Minibinder design against a Desemzia 8-oxo-dGTP diphosphatase

Target, 8-oxo-dGTP diphosphatase from Desemzia: MSKIVLTNMCMVVDEKKEVVLVQDRKKSWQGLTFPGGKVEPKESIIDSTIREVKEETGLDVTQLTLCGVKDWYEEKEDFRYIVFLYKTNQFTGTLLKETDEGSLHWMKVEDLTEENCASGFAKTLDVFNYPEKQEHFFHYNENEELISNQVI

Starting binder, 66 residues: RRFSRSRRNVFTEDDFVRDLMEERGMTEEEARAYIASLDSLELLELFADLFPHGDPQAFLAWLRSR

Here is the predicted structure of the unmutated complex.
């Protein structure tokens, strides 16, 4: 039976300063991302996103807009990994200092590059930034080769 | 390039071990035994839990190598 993992990610936008909240998770292989995490049983996807932002950043967010999904499928193990991509400019509270999970920084979106982001994340930014882009799809075949990597 | 860093390492079992020790209070021996007890789906779920938005390709490379 196919197995599905549901996760979330939230681009928190400070529109006045034209910056977004970025997390450096301090693992050498991860790179920069936005706050987020696994959708747990018994919670809605939106509630899980608000919870993860609060836990990881200290901020209380509201008015989440669903930008699209990052959709990853691996044939050999028959896994599907889905990231619900949200954004918001409505937040309150005080940003946590450095945590065990990493450090938090406000950055301009254009400063997020293939070199400093998690693998594939710089291309995922198109889903956040362009309303007509609704999915970043990755497809790994039976030989674990990446045969699709497209934003649609 | 204030926050920039190159991707320097591949994902390994030690990444699981460190996070299980730090976040769940396991000893190294307990963490390795726990990882050994999990099937591939359980490991993917653990990966998603410990490393939100980590590269699934890195996880797959490790899964294949074990």
């Amino acid at each position: 039976m196919s197995k599905i993992v549901l996760t979330n990610m939230c681009m928190v936008v400070d529109e006045k300063k034209e910056v977004v909240l970025v997390q450096d998770r301090k693992k050498s292989w991860q790179g920069l991302t936005f706050p987020g995490g696994k959708v747990e049983p018994k919670e809605s996807i939106i509630d899980s996103t608000i919870r993860e932002v609060k836990e990881e950043t200290g901020l209380d967010v509201t008015q989440l807009t669903l930008c699209g999904v990052k959709d990853w499928y691996e044939e050999k193990e028959d896994f599907r990994y889905i990231v619900f991509l949200y954004k918001t400019n409505q937040f309150t509270g005080t940003l946590l200092k450095e945590t065990d999970e990493g450090s938090l920084h406000w950055m301009k979106v254009e400063d997020l590059t293939e070199e400093n982001c998690a693998s594939g994340f710089a291309k995922t930014l198109d889903v956040f930034n362009y309303p007509e882009k609704q999915e970043h799809f990755f497809h790994y075949n039976e030989n674990e080769e990446l045969i699709s990597n497209q934003v649609i | 390039r204030r926050f920039s860093r190159s991707r320097r390492n591949v994902f390994t079992e030690d990444d699981f071990v460190r996070d299980l020790m730090e976040e769940r209070g396991m000893t190294e021996e307990e963490a390795r035994a726990y990882i050994a007890s999990l099937d591939s789906l359980e490991l993917l779920e653990l990966f998603a839990d410990l490393f939100p938005h980590g590269d699934p390709q890195a996880f797959l490379a490790w899964l294949r190598s074990r």

The site spanned the target's K27–L32 loop, strands bearing K3, K38, W72, F79 and Y140, and loops around S119 and E144. The starting binder met it mainly through helix 3, helix 4 and the loop joining them, with binder F11 and D15 against target W29. All structures and outcomes here are model predictions, plausible but never measured. Each trial was compared with the working design, the best so far.

Trial 1. L44I+P56Q+Q57K changed helices 3 and 4. Binder L44 had rested on target V5 and F79, P56 lay against target W72, and Q57 hydrogen-bonded to target Y140. Computed binding was about level, and the starting design stayed. I44 traded target V5 for E77, Q56 still met W72, and K57 lost the hydrogen bond. Gains and losses may have cancelled.

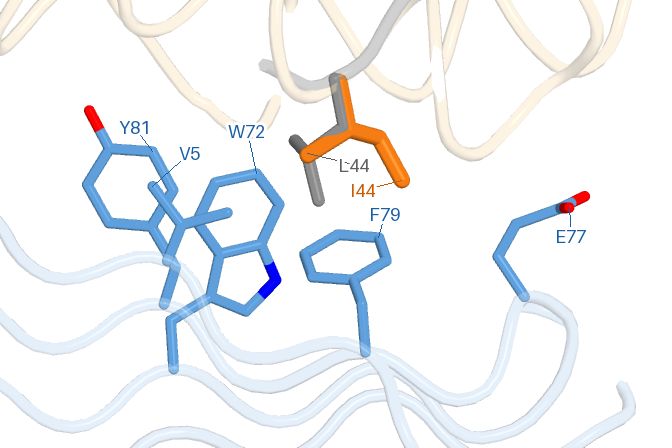
L44I near target V5, E77 and F79, with the old side chain gray, the new one orange and target residues blue. In every panel, a dashed line is a polar contact in that particular model; the text follows the consensus of the predictions, so the two can differ.

Trial 2. P56Q alone replaced the helix 4 proline beside target W72. Predicted affinity was higher, and this became the working design. Q56 kept that contact and hydrogen-bonded to target K70, while binder H53 gained contacts with target Y81 and V83. Glutamine's amide probably helped by offering a bond that proline's side chain cannot make, one not seen in trial 1.

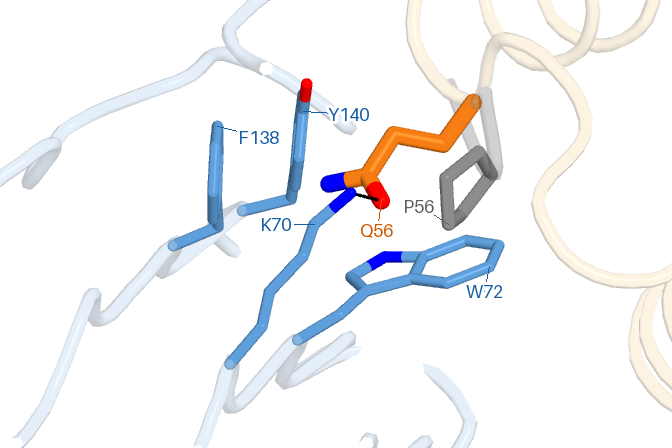
P56Q with target K70, W72 and Y140.

Trial 3. R5D+H53S+D55I altered loop residues. In the working design, R5 bonded to the backbone of target C117, H53 bonded to target N8, G37 and Y81 while nestling against M9, G36 and V83, and D55 bonded to target S119. The variant ranked worse and was dropped. The binder shifted: D5 had no stable partner, S53 moved to target Q30 and T33, and I55 to target W72 and Y81. Losing the histidine ring and the aspartate's hydrogen bonds plausibly unseated the loop, though the mutations were not separated.

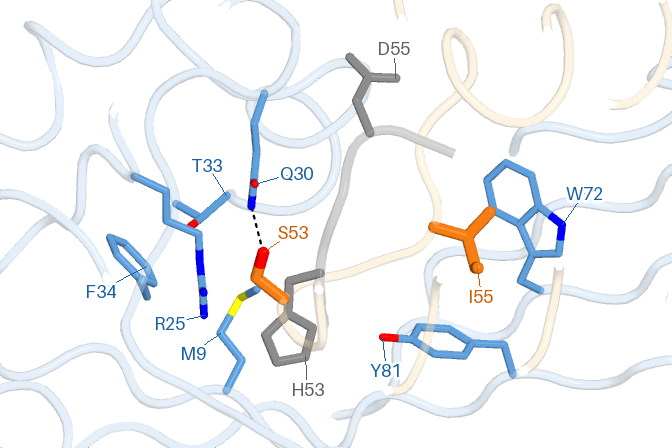
H53S and D55I with target M9, Q30, T33, W72 and Y81.

Trial 4. F3L+Q56P changed an N-terminal residue lying against target H105 and reversed the mutation beside target K70 and W72. The pair was predicted to impair binding and was not kept. L3 made no lasting contact, and P56 gave up the K70 bond. This agreed with trial 2, although losing the aromatic ring may also have mattered.

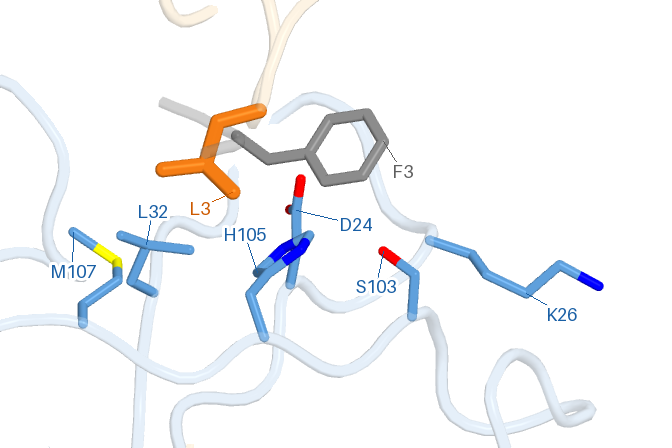
F3L with target L32 and H105.

Trial 5. D19E+F51M involved D19 in helix 1, salt-bridged to target K27, and loop residue F51, which touched target K27 and W29. Computed binding went up, and both mutations were carried forward. E19 kept the bridge and also reached W29, while M51 retained only W29. Binder E22 now paired with K27 too, and binder D15 and P52 bonded to target S28 and Q30. A longer acid and a flexible hydrophobic neighbor may together have fitted this target loop better.

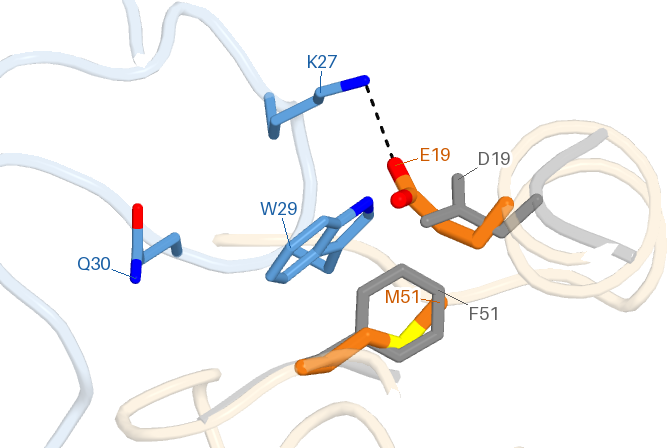
D19E and F51M with target K27, W29 and Q30.

Trial 6. S40R+L41A changed adjacent helix 3 residues, both touching target E77, with L41 also covering target F79. Predicted affinity was far lower, so the working design stood. R40 formed salt bridges with target E77 and E144 but sat near the like-charged K76, and A41 lost F79. The binder shifted, and its D15 and E19 lost contacts with the target's K27–W29 stretch. The new bridges apparently could not offset those losses.

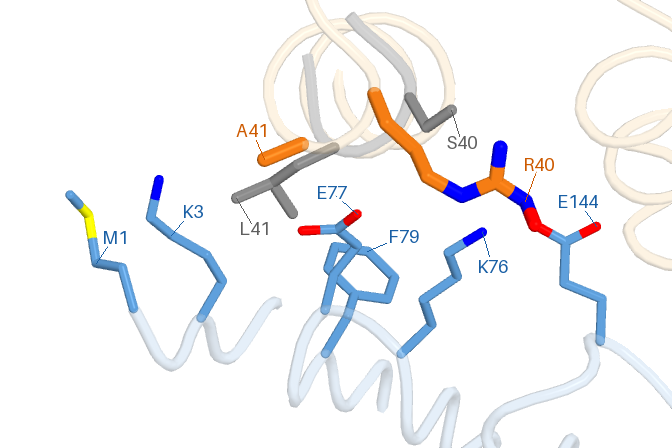
S40R and L41A with target K76, E77, F79 and E144.

Trial 7. S6F+V10T+S40R combined changes at S6, which grazed target E115, at V10, whose backbone bonded to target S28, and at S40, beside target E77. The set ranked much worse and was discarded. F6 gained nothing and T10 lost S28. R40 bridged to target E74, E77 and E144, again near K76, and binder E19 again lost target K27. The repeated pattern suggested that arginine at 40 pulled the binder off the W29 loop, but it was never tested alone.

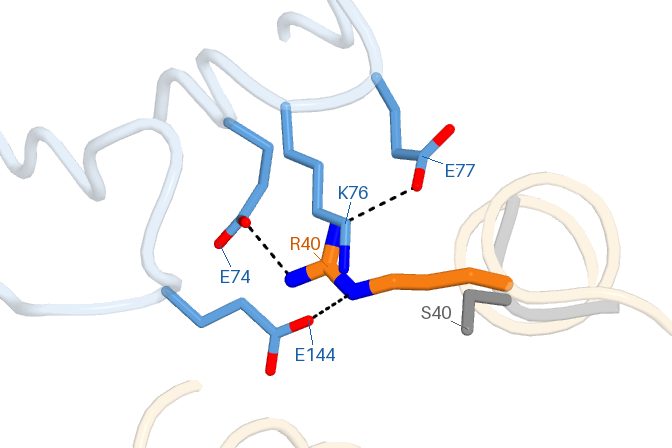
S40R with target E74, K76, E77 and E144.

Trial 8. L63N replaced a helix 4 leucine that only brushed target E144. It was expected to hurt binding and was left out. N63 had no consistent partner, and binder H53 lost target V83. These small changes explained little, though asparagine's poor fit to helices may have contributed.

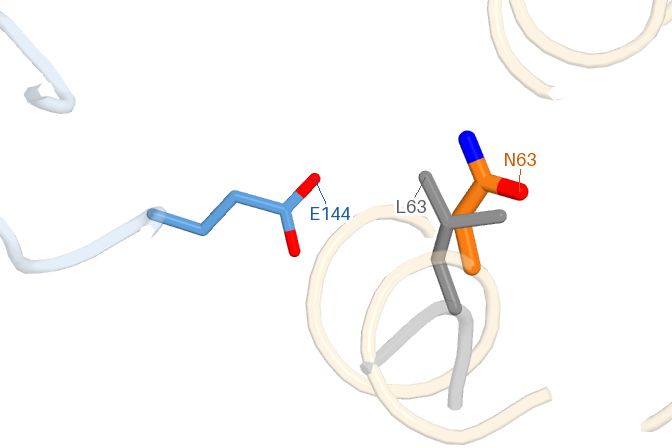
L63N with target E144.

Trial 9. E45R reversed the charge of a helix 3 residue salt-bridged to target K3. Computed binding went down sharply, and E45 was retained. R45 touched target M1 and V5 but lay close to target K38, and bonds to target S28 and Q30 disappeared. This single mutation most likely traded attraction for repulsion on a lysine-bearing patch.

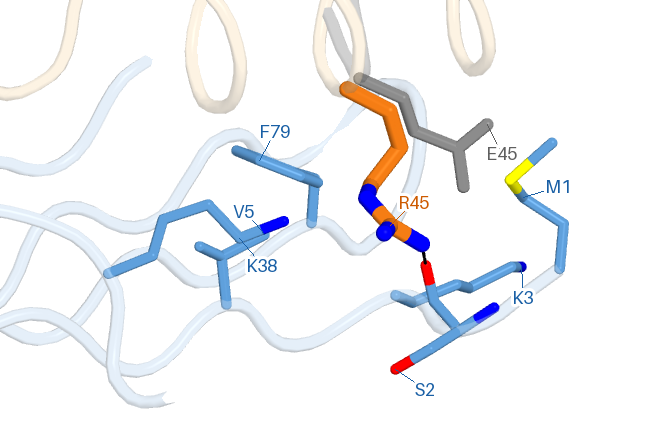
E45R with target M1, K3, V5 and K38.

Trial 10. D49E+R64K preserved the charges of D49 in helix 3, paired with target K38, and R64 in helix 4, bonded to the backbone of target E144. Predicted affinity was lower, and neither was adopted. E49 lost the salt bridge, while K64 stayed on E144 and bonded to the backbone of target N143. Side-chain geometry seemed to matter as well as charge, at one position or both.

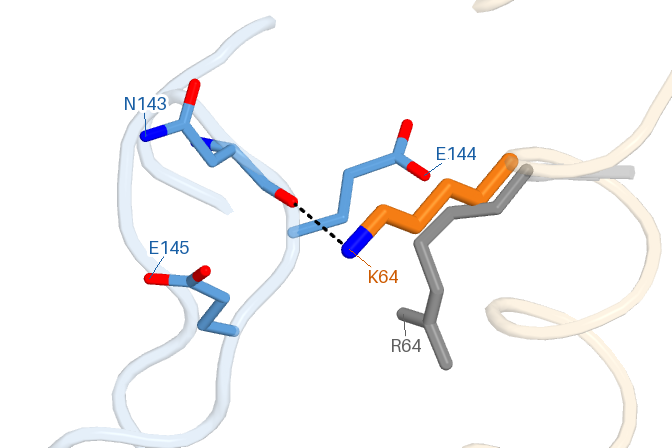
R64K with target N143 and E144.

Trial 11. S4G+V10T+Q57E changed S4, which had no regular partner, V10, bonded through its backbone to target S28, and Q57, then resting on target S119. The combination was predicted to improve binding and became the working design. G4 lightly touched target D24 and L32, T10 kept the S28 bonds, and E57 added a hydrogen bond to target Y140. A carboxylate suits a tyrosine hydroxyl, making this a plausible source of the gain, but no mutation was isolated. The result also showed that V10T could be tolerated, despite trial 7.

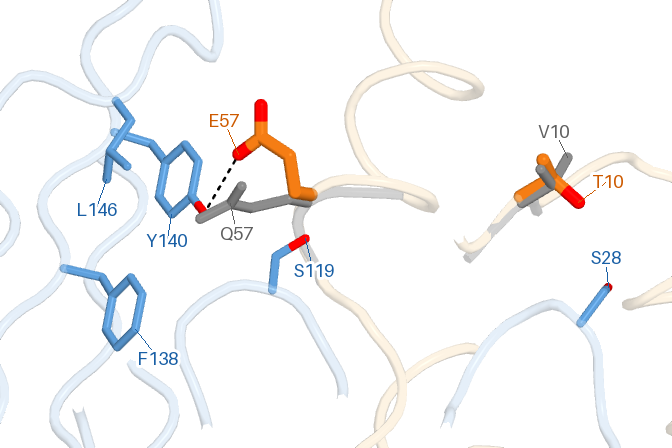
Q57E and V10T with target S28, S119 and Y140.

Trial 12. D55E+L63F enlarged D55, which bonded to the backbone of target W29 and to both backbone and side chain of target S119, and L63, at the fringe of target E144. The variant ranked far worse and was set aside. Of those bonds, E55 kept only the one to the S119 backbone, and F63 found no partner. Binder N9 and T10 also lost bonds to target C117 and S28. The longer acid may have fitted poorly between the two target loops, though F63 could share the blame.

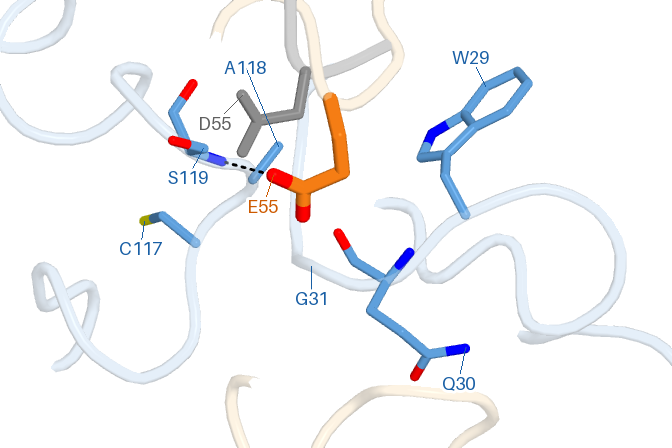
D55E with target W29, A118 and S119.

Trial 13. L41Q+G54A changed the leucine on target E77 and F79 and a loop glycine skimming target W29 and Q30. Predicted affinity fell steeply, leaving the working design unchanged. Q41 lost F79, as A41 had in trial 6, and A54 settled against W29. The contacts changed little for so large a drop. A polar group may suit F79 poorly, or the loop may need glycine's backbone freedom.

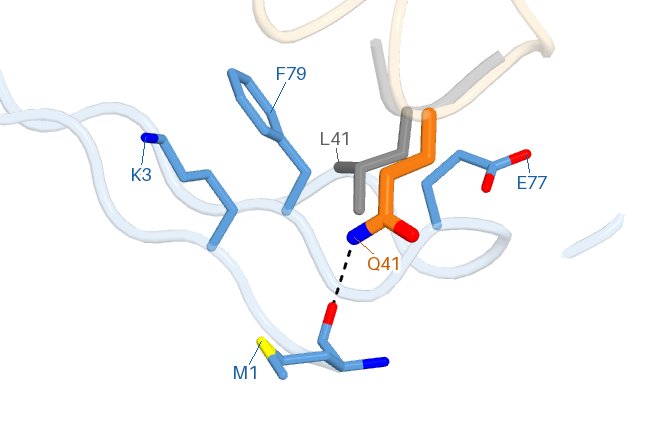
L41Q with target E77 and F79.

Trial 14. F47H+E57M+L60H replaced F47 in helix 3, against target W72, E57, bonded to target Y140, and L60 in helix 4, against target E74 and Y140. Together they were expected to hurt binding greatly and were rejected. H47 lost its contact, M57 exchanged the hydrogen bond for contact with target W72 and F138, and H60 added W72. Binder N9 and T10 again lost bonds. More polar residues at 47 and 60 may have suited this aromatic surface poorly, but their share could not be separated from that of M57.

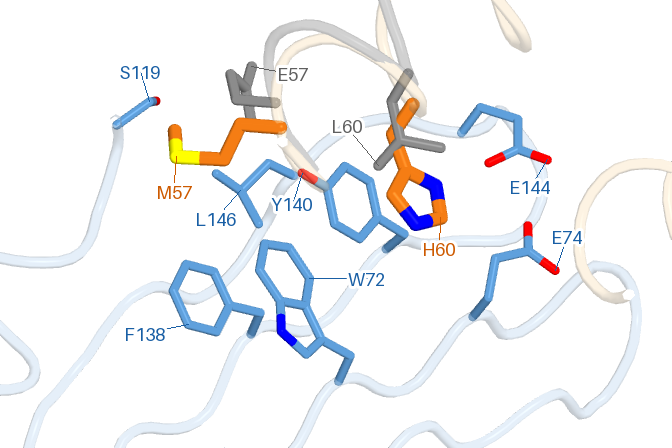
L60H and E57M with target W72, E74, F138 and Y140.

Trial 15. E19D+D49E+L50E altered the acids paired with target K27 and K38, plus a helix 3 leucine just within reach of target W29. Computed binding went down, and the set was dropped. D19 lost its bridge and W29, E50 had no firm contact, and E49 kept the K38 bridge, unlike in trial 10. The shorter reach of D19 or the new charge at 50 could account for this.

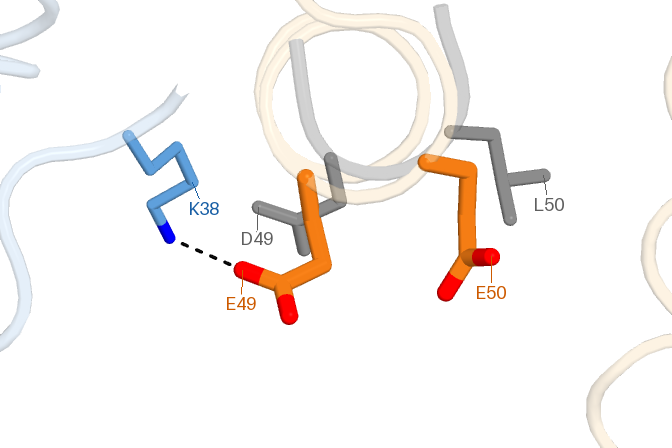
D49E and L50E with target K38.

Trial 16. R7Q+E22P+R64Q removed the charges of R7, marginally touching target E115, E22 in helix 1, bridged to target K27, and R64, bonded to target E144. The design ranked worse and went no further. Q7 and P22 had no steady partners, and Q64 touched E144 without the bond. Binder N9 moved from target W29 and C117 to S28. The lost bonds, or proline disturbing helix 1, were likely causes.

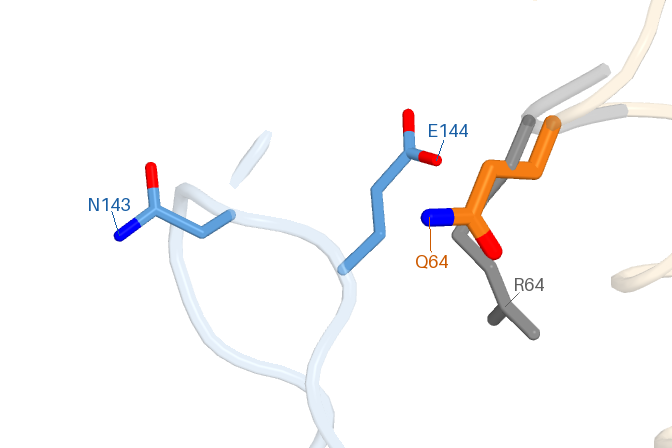
R64Q with target N143 and E144.

Trial 17. S6N changed the loop serine in slight contact with target E115. It was predicted to impair binding, and serine stayed. N6 was just as peripheral, while binder N9 lost its bond to target C117 and binder G4 gained one to target D24. The local contacts offered no clear explanation.

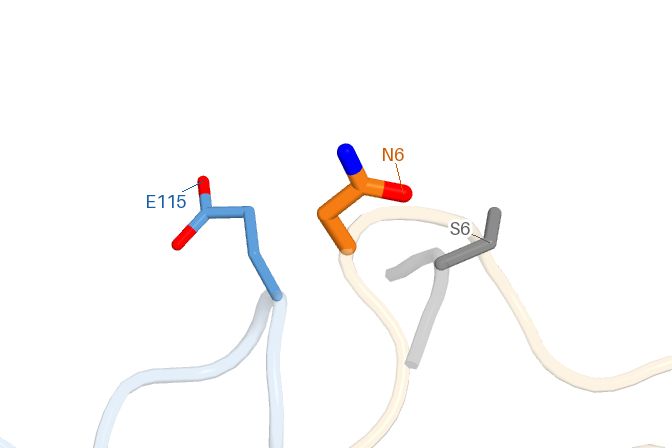
S6N with target E115.

Trial 18. R7H+H53Y changed R7, at the edge of target E115, and H53, bonded to target N8 and Y81 and seated against M9, G36 and V83. Predicted affinity was much lower, and the pair was not kept. H7 made no sustained contact, and Y53 exchanged all of histidine's contacts for a backbone bond to target Q30. Binder N9 and T10 lost bonds too. Tyrosine was probably too large for the site that serine had also left in trial 3, though neither was tested alone.

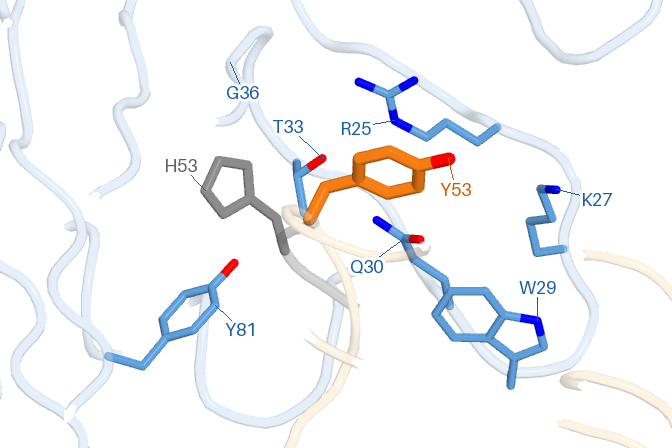
H53Y with target Q30, G36 and Y81.

The best design was that of trial 11, carrying S4G+V10T+D19E+F51M+P56Q+Q57E. It ranked far better than the start, and its interface was predicted with confidence.

Final binder: RRFGRSRRNTFTEDDFVRELMEERGMTEEEARAYIASLDSLELLELFADLMPHGDQEAFLAWLRSR

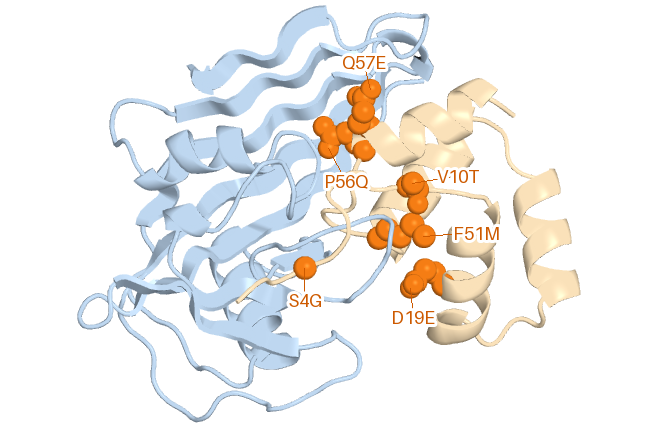
The final complex, with the target pale blue, the binder pale orange and side chains that differ from the start as orange spheres.

The predictions favored a binder that held both the target's W29 loop and its strand surface. Binder N9, F11, D15, E19 and M51 surrounded target W29, and the backbone of binder T10 paired with target S28. Acids faced the target's lysines: binder E19 and E22 at K27, E45 at K3 and D49 at K38. Hydrophobic binder residues L41, L44, F47 and L60 covered the region of target F79, W72 and Y140.

The connecting loop fared best with histidine at 53, against target M9, G36 and V83, glycine at 54, and aspartate at 55, linking target W29 and S119. In helix 4, the models favored Q56 for target K70, E57 for target Y140 and R64 for target E144. Single mutations directly supported Q56 and E45, and favored keeping the peripheral S6 and L63. The other preferences rested on combined mutations or on contacts alone.

The predictions argued against a positive charge at binder position 45 and, less directly, against arginine at 40, polar replacements at 41, 47 or 60, and size changes at 53–55. New salt bridges elsewhere did not rescue designs that loosened their hold on the target's K27–W29 stretch.